User: The target is a transcriptional regulator from Fusobacterium: MEQIILKNQTSILTAEEVASICKVKIGKAYQIIRVLNKELEKKGFLTLRGRVNREYLLERLGLKESA

The starting antibody Fv, numbered sequentially along each chain, is: VH: QVQLVQSGAEVKKPGASVKVSCKGSGYDIEMEIIHWVRQAPGQRLEWIGEILADLDIIKYNQKFKGRVTLTVDISASTAYMELSSLRSEDTAVYYCARPDVELSPIALGIWGQGTLVTVSS VL: DVVMTQSPLSLPVTPGEPASISCRSSQSLVDSNGKTKLNWYLQKPGQSPQLLIYGASNRASGVPDRFSGSGSGTDFTLKISRVEAEDVGVYYCMQDFQTPRTFGQGTKVEIK

Predicted complex (target, then binder):
Amino acid sequence: MEQIILKNQTSILTAEEVASICKVKIGKAYQIIRVLNKELEKKGFLTLRGRVNREYLLERLGLKESA
Amino acid sequence: QVQLVQSGAEVKKPGASVKVSCKGSGYDIEMEIIHWVRQAPGQRLEWIGEILADLDIIKYNQKFKGRVTLTVDISASTAYMELSSLRSEDTAVYYCARPDVELSPIALGIWGQGTLVTVSS
Amino acid sequence: DVVMTQSPLSLPVTPGEPASISCRSSQSLVDSNGKTKLNWYLQKPGQSPQLLIYGASNRASGVPDRFSGSGSGTDFTLKISRVEAEDVGVYYCMQDFQTPRTFGQGTKVEIK
């Protein structure tokens, strides 16, 4: 299995960071992470429980990238 | 079989409101961003706004702010666009669309069939 | 707002010949991660828009390889290597870089 590992390792968000960015409680943040990681796994990326790629989260949820 | 199916054509008088529905089928509707785009006869496509109801994130094109309201009934997998104070220049085909997230998290790959709204006296 | 300008606005073509459509944005569409937020759509007569190209150069599923996109920054090109009869319609570029999302004027491709 070729692992398509996201090269942007410094951009991995914790559930607490997702909760802050999305302005949700921690339980919802874990739900968001689970949904997004399922999508990334379908694209062949390796994911970590409780963690999500920052770039993907911001783009997927329509949140602005800091300039 | 991911689809967006819109409500039928409408004829309205100036000053009225119209509410167009967009029913989705498929998985993961909760985290989907539904966009609304219109096309007046002979004109370019014009983005109206987008809604991610699960997180209460709604963005409007300022051109329509104050006249457009976007909502989602998550349990019915249906998005709505309501446009009030209709004028003749609001005559257009109105589309809902969403990203095809298997391709791109943002590029609009799945479109409804369009709803013609005609505003005439 | 980001202004998207297409040329030509009308493009009569002979089947089997190449076609090229230009799109220019009023500002760079490259984000801080180096991703280009430019898409191409085809709207065939009487149909909804259909995604052809996303991220300036990636073909959407089911789009034939005769379609290719290129460019970065503010200048973008859609090429059709050999135009077929089913390729007629209006082609739009669209930016996903910022709100509001905006489209070009459209390029009508038709058989001459």
């Amino acid at each position: 299995m070729e692992q398509i590992i996201l090269k942007n390792q410094t951009s991995i968000l914790t559930a607490e960071e997702v909760a802050s960015i999305c302005k949700v409680k921690i339980g919802k943040a874990y739900q968001i992470i689970r949904v997004l990681n399922k999508e990334l796994e379908k694209k062949g990326f390796l994911t970590l429980r409780g963690r999500v790629n920052r770039e993907y989260l911001l783009e997927r949820l329509g949140l602005k990238e800091s300039a | 079989q991911v689809q967006l199916v819109q409500s039928g054509a409408e004829v309205k008088k100036p000053g009225a409101s119209v509410k167009v529905s967009c029913k989705g089928s498929g998985y993961d509707i909760e985290m989907e961003i539904i966009h609304w785009v219109r096309q007046a006869p002979g004109q370019r496509l014009e983005w109206i706004g987008e809604i991610l109801a699960d997180l209460d994130i709604i963005k409007y094109n300022q051109k329509f702010k104050g006249r457009v309201t976007l909502t989602v009934d998550i349990s019915a997998s249906t998005a709505y666009m309501e446009l009030s104070s209709l004028r003749s220049e609001d005559t257009a085909v109105y589309y809902c669309a969403r990203p095809d997230v298997e391709l791109s998290p943002i590029a609009l790959g799945i479109w409804g069939q369009g709803t013609l709204v005609t505003v005439s006296s | 707002d980001v202004v998207m300008t297409q040329s030509p606005l009308s493009l009569p073509v002979t089947p089997g010949e190449p076609a090229s459509i230009s799109c220019r944005s009023s500002q760079s569409l490259v984000d801080s991660n180096g991703k280009t937020k430019l898409n191409w759509y085809l709207q065939k007569p009487g149909q909804s828009p259909q995604l052809l190209i996303y991220g300036a150069s990636n073909r959407a599923s089911g789009v034939p390889d005769r379609f290719s996109g290129s460019g970065s920054g503010t200048d973008f090109t859609l090429k059709i290597s050999r135009v077929e009869a089913e390729d007629v319609g209006v082609y739009y570029c669209m930016q996903d870089f910022q709100t509001p999302r905006t489209f070009g004027q459209g390029t009508k491709v038709e058989i001459k």

Model: All structures and outcomes here are computed, not measured, so real binding may differ.

User: Is heavy D54V with light K37R an upgrade over the starting design?

Model: Yes, a large predicted upgrade, and it becomes the incumbent. Heavy Asp54 forms a salt bridge with target Lys28, whereas valine packs against both Lys28 and Ile32. Heavy Glu30 takes over the bridge, so the binder seems to gain nonpolar contact while keeping the charge paired. Light Arg37 retains lysine's bridge to target Glu59, though near the like-charged Lys64. Neither swap can be credited alone.

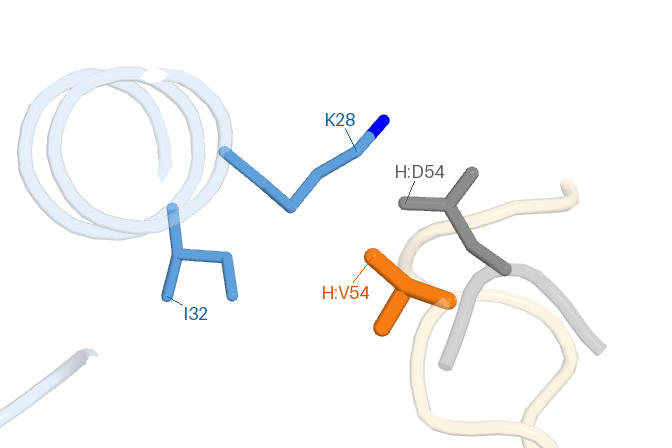
Heavy D54V beside target Lys28 and Ile32, with the old side chain gray, the new one orange and target residues blue. These views use one predicted model apiece and draw its polar contacts as dashes; the text goes by what most predictions agree on, which may be fewer bonds.

User: True or false: the heavy L55Y/V101L variant and the incumbent bind about equally.

Model: False; predicted binding is far worse. Heavy Leu55 nestles against target Cys22, Leu61 and Leu63, and heavy Val101 against target Glu39 and Arg60. The larger replacements may not fit, but the variant cannot be placed reliably, so that is a guess.

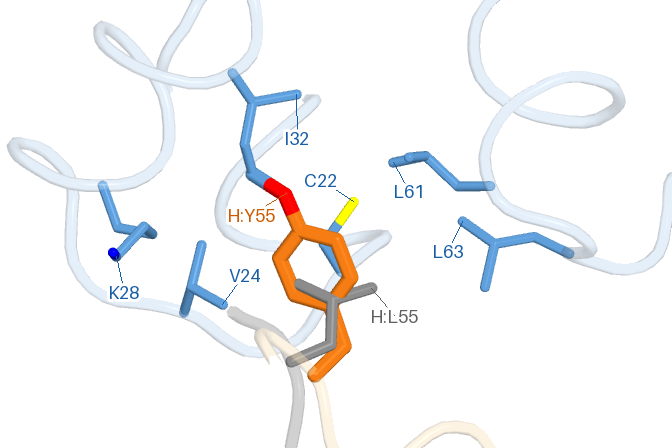
Heavy L55Y with target Cys22, Leu61 and Leu63.

User: Which way does heavy M31Q/I57Y shift affinity?

Model: Downward; predicted affinity drops sharply. Heavy Met31 lies against target Ile32 and Val35, while heavy Ile57 only grazes target Leu63. The new contacts are uncertain, but polar glutamine plausibly suits that hydrophobic helix surface poorly.

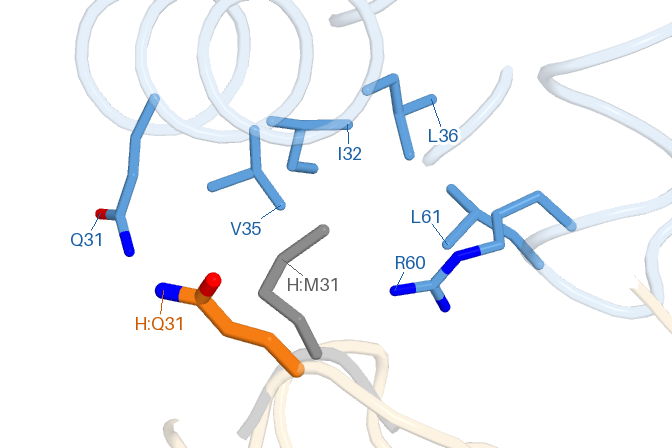
Heavy M31Q, overlaid on the earlier design's pose, near target Ile32 and Val35.

User: Tell me plainly whether heavy E30N/V54T with light T99V helps or harms.

Model: It harms predicted binding greatly. The swaps remove the charge paired with target Lys28 and put a hydroxyl where heavy Val54 meets target Ile32. Either could be costly, though no dependable bound structure emerges. Light Thr99 has no stable target contact to lose.

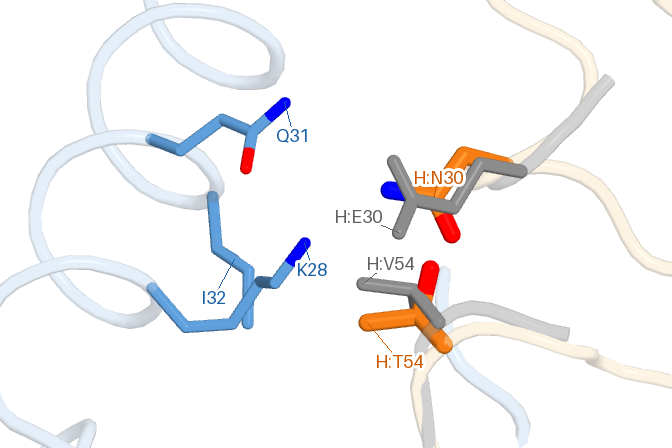
Heavy E30N/V54T with target Lys28, Gln31 and Ile32.

User: Is heavy E32I/I57M an upgrade?

Model: Yes, it is a predicted upgrade and the new incumbent. Heavy Glu32 bridges to target Arg60 but sits near the negative Glu39. Isoleucine hardly reaches Arg60, shedding both attraction and repulsion. Heavy Met57 rests on target Gly62, where isoleucine only skims Leu63. Less repulsion or better packing may outweigh the losses, which include light Asn33's hydrogen bond to target Glu55.

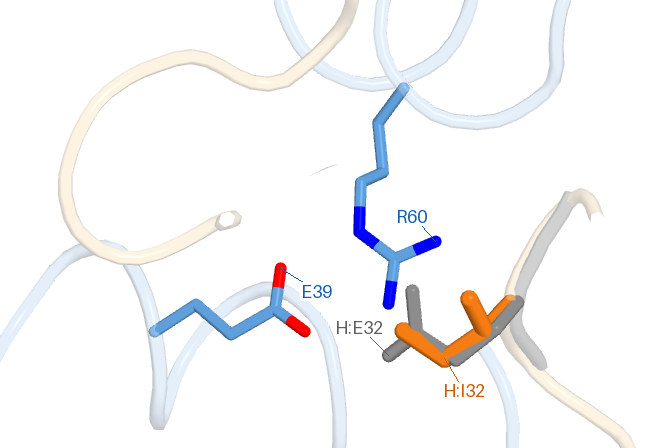
Heavy E32I with target Glu39 and Arg60.

User: Claim: heavy M31F/I32E/M57I binds about as well as the incumbent. True or false?

Model: True, as modelled, so the incumbent stays. Heavy Phe31 keeps methionine's contacts and adds target Gln31. The other swaps undo the previous gain, restoring the mixed charges at heavy 32 and giving up target Gly62, so the ring may be compensating.

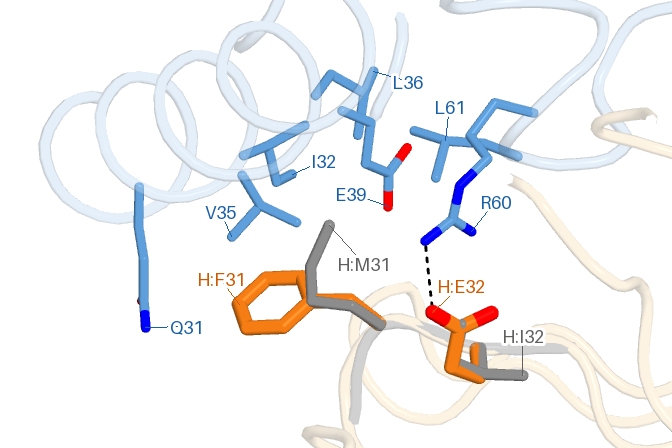
Heavy M31F/I32E with target Gln31, Ile32, Glu39 and Arg60.

User: Predict how heavy L52Q/V101P moves affinity.

Model: Downward; affinity is expected to fall. Heavy 52 trades packing against target Leu61 for a hydrogen bond to its backbone. Heavy Pro101 still meets target Glu39 and Lys43 but loses Arg60. The lost packing probably outweighs the new bond.

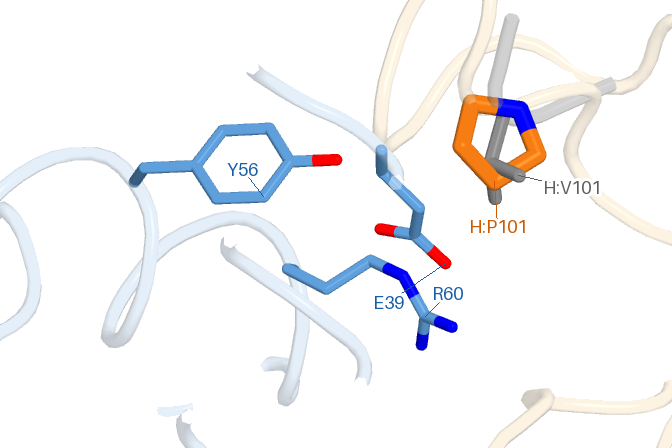
Heavy V101P with target Glu39, Tyr56 and Arg60.

User: Does heavy E30D/I106V help or harm?

Model: Neither, really, by prediction, and the incumbent stands. Heavy Asp30 keeps the salt bridge to target Lys28 while losing a hydrogen bond to Gln31, and heavy Val106 still touches target Glu59. The shorter side chains apparently do much the same job.

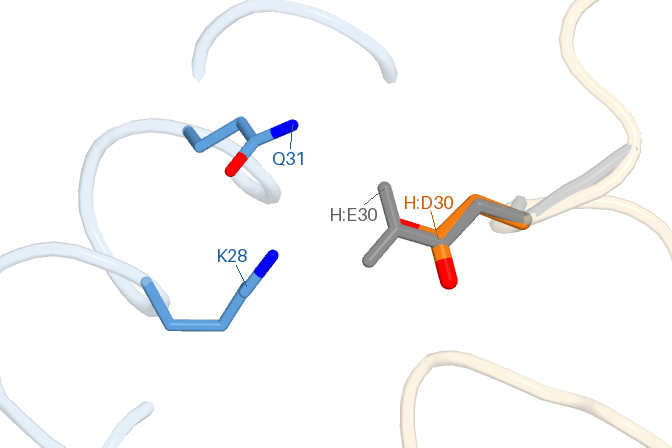
Heavy E30D with target Lys28 and Gln31.

User: Is heavy M31F/I32E an upgrade?

Model: No, it is a predicted sideways move and is not kept. Heavy Phe31 again reaches target Gln31, and heavy Glu32 pairs with target Arg60 beside Glu39. The result is similar with methionine or isoleucine at heavy 57, suggesting that position matters little here.

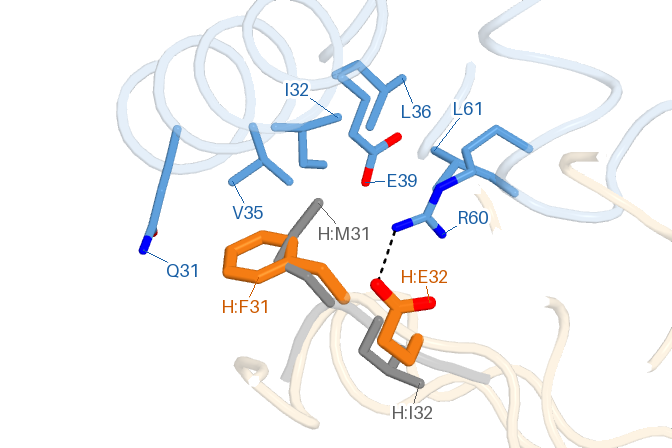
Heavy M31F/I32E near target Gln31, Val35, Glu39 and Arg60.

User: True or false: heavy L52Y with light N33Y roughly matches the incumbent.

Model: False; modelled binding is much worse. Heavy Tyr52 keeps target Leu61 and adds hydrogen bonds to Arg60, but the antibody shifts, and heavy Ile33, Leu55 and Met57 each lose a contact. Light Tyr33 leaves target Glu55 for glancing contacts elsewhere. One or both rings may be too bulky for the original fit.

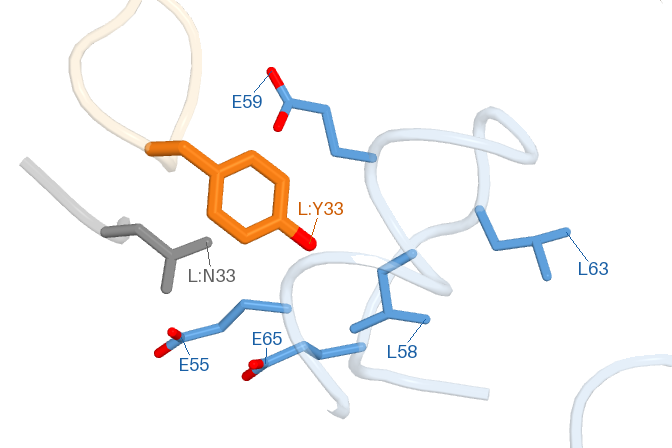
Light N33Y with target Glu55, Leu58, Leu63 and Glu65.

User: In which direction does heavy L52V with light K35R push affinity?

Model: Downward, according to the prediction. Heavy Val52 scarcely reaches target Leu61, which leucine packs against. Light Lys35 bridges to both target Glu55 and Glu59, whereas arginine holds only Glu59. Either loss could explain the drop.

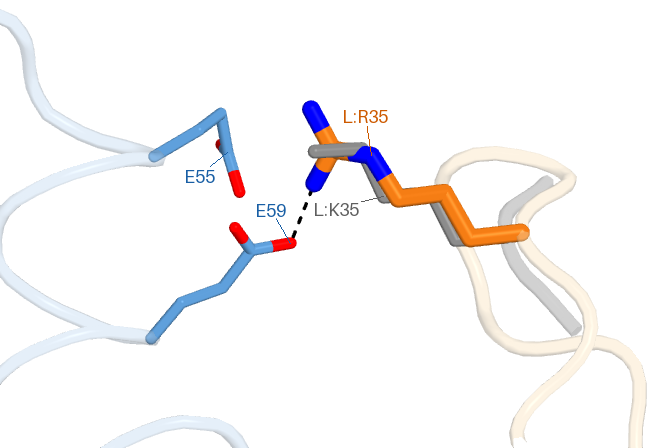
Light K35R with target Glu55 and Glu59.

User: Plainly, does heavy M31Y/E50N/I106T help or harm?

Model: It helps predicted binding, and this variant becomes the incumbent. Heavy Tyr31 preserves the packing on target Ile32 and Val35 and the backbone hydrogen bond to Arg60, then adds packing and a hydrogen bond with Gln31. A ring with a polar tip seems suited to this mixed surface, though its share of the gain is not isolated. Heavy 50 has no stable target contact either way, and heavy Thr106 still meets target Glu59. Light Lys35 loses its bridge to target Glu55.

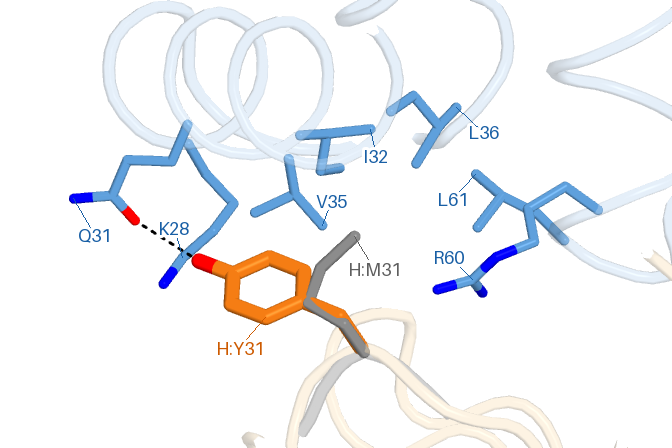
Heavy M31Y with target Gln31, Ile32, Val35 and Arg60.

User: Is heavy M57V with light N33Q an upgrade?

Model: No, the prediction is a sideways move, so the incumbent remains. Heavy Val57 loses touch with target Gly62, and light Gln33 lies against target Glu55 without asparagine's hydrogen bond. Both interactions appear dispensable.

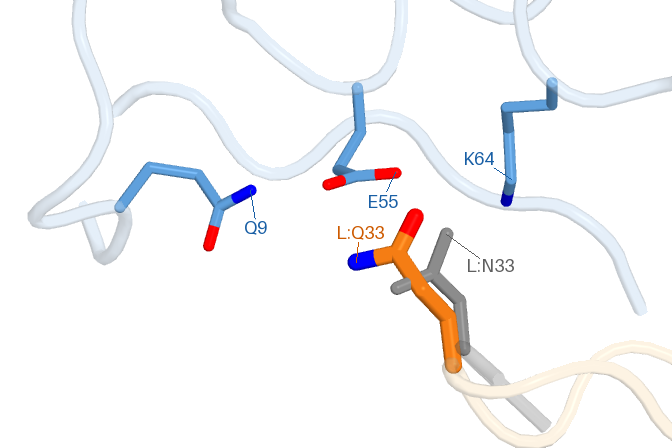
Light N33Q with target Gln9, Glu55 and Lys64.

User: Claim: heavy E30Q with light D96Y binds about as well as the incumbent. True?

Model: True; they are predicted to be about equal, and the swaps are not kept. Heavy Gln30 gives up the salt bridge to target Lys28, and heavy Tyr31 loses its hydrogen bond to target Gln31. Light 96 only brushes target Glu65 before and after. Such polar bonds may be worth little because water competes for them.

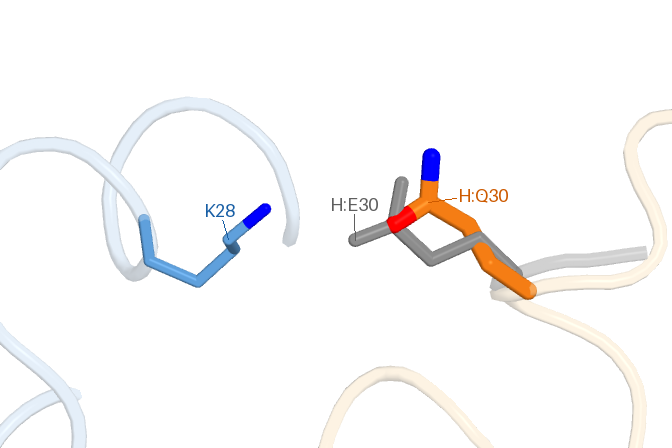
Heavy E30Q with target Lys28.

User: Which way does heavy V101M/P105Y move affinity?

Model: Downward; computed affinity falls. Heavy Met101 keeps target Arg60 but loses Glu39 and the backbone hydrogen bond to Lys43. Heavy Tyr105 retains proline's contacts and bonds to target Lys43, yet heavy Ile33, Val54 and Met57 each lose packing. The added bulk may disturb the fit more than new polar contacts repay.

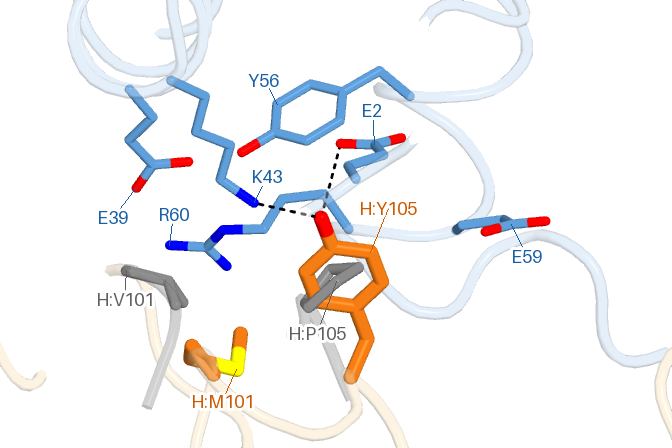
Heavy V101M/P105Y with target Glu39, Lys43, Tyr56 and Arg60.

User: Does heavy Y31E/K59Y help or harm?

Model: It harms predicted binding severely. Glutamate puts a charge where heavy Tyr31 covers hydrophobic target Ile32 and Val35, and the second swap removes the lysine that bonds to target Gly62's backbone. Both are plausible causes, but the variant's placement is too uncertain to tell.

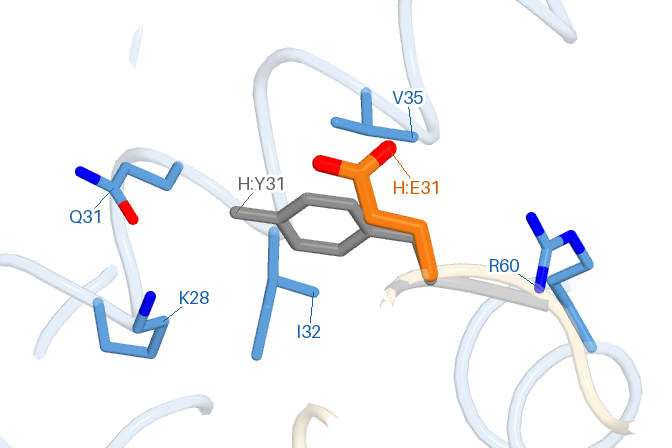
Heavy Y31E, overlaid on the earlier design's pose, near target Gln31, Ile32 and Val35.

User: Is heavy L52F/P105A an upgrade?

Model: No, it is a predicted downgrade. Heavy Phe52 still contacts target Leu61, but heavy Ile33 no longer does. Heavy Ala105 keeps target Glu59 and Arg60 while losing Tyr56. Crowding by phenylalanine or the loss of proline's ring could be responsible.

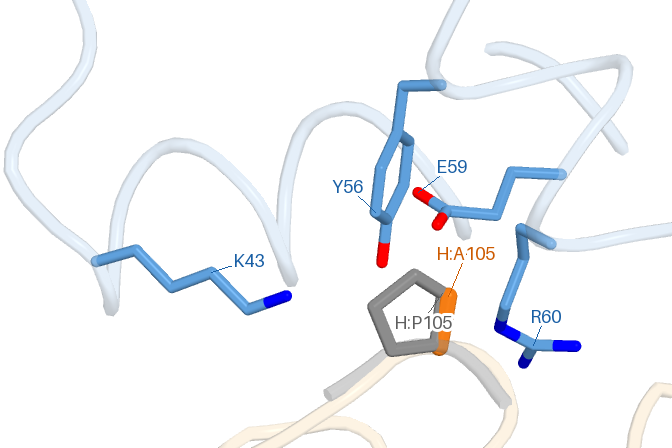
Heavy P105A with target Tyr56, Glu59 and Arg60.

User: Which design is best overall?

Model: The incumbent, carrying heavy M31Y/E32I/E50N/D54V/I57M/I106T and light K37R, is predicted to bind far better than the start. Its sequence is: VH: QVQLVQSGAEVKKPGASVKVSCKGSGYDIEYIIIHWVRQAPGQRLEWIGNILAVLDMIKYNQKFKGRVTLTVDISASTAYMELSSLRSEDTAVYYCARPDVELSPTALGIWGQGTLVTVSS VL: DVVMTQSPLSLPVTPGEPASISCRSSQSLVDSNGKTRLNWYLQKPGQSPQLLIYGASNRASGVPDRFSGSGSGTDFTLKISRVEAEDVGVYYCMQDFQTPRTFGQGTKVEIK

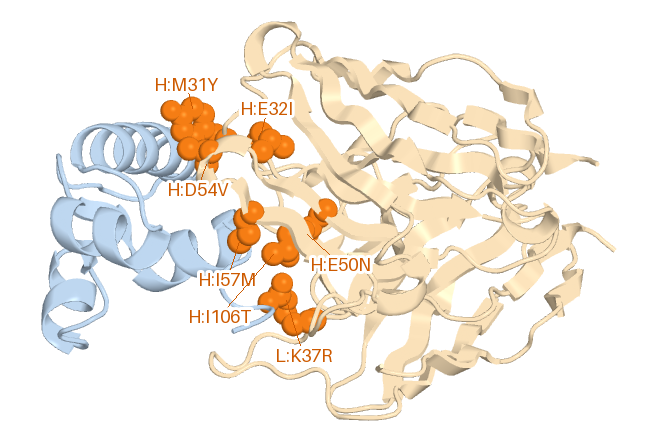
The final complex, with the target pale blue, the binder pale orange and side chains that differ from the start as orange spheres.

User: What does this target want from a binder?

Model: The predictions favor closely fitted nonpolar contacts, though with swaps made in groups, each position's role is inferred. They favor tyrosine or another large hydrophobic residue at heavy 31, over target Ile32 and Val35, and valine at heavy 54, against target Lys28 and Ile32. Heavy Ile33, Leu52 and Leu55 cover target Leu61, while compact heavy Val101 and Pro105 fit around target Arg60. Positive side chains at light 35 and 37 pair with target Glu59, and heavy Lys59 bonds to target Gly62's backbone.

Heavy 30, 57 and 106 and light 33 appear to tolerate modest changes. The predictions argue against glutamine or glutamate at heavy 31, polar residues at heavy 54, and extra bulk at heavy 55. They also favor leaving heavy Leu52, Val101 and Pro105 alone, since every variant replacing one fares worse, even when it gains hydrogen bonds.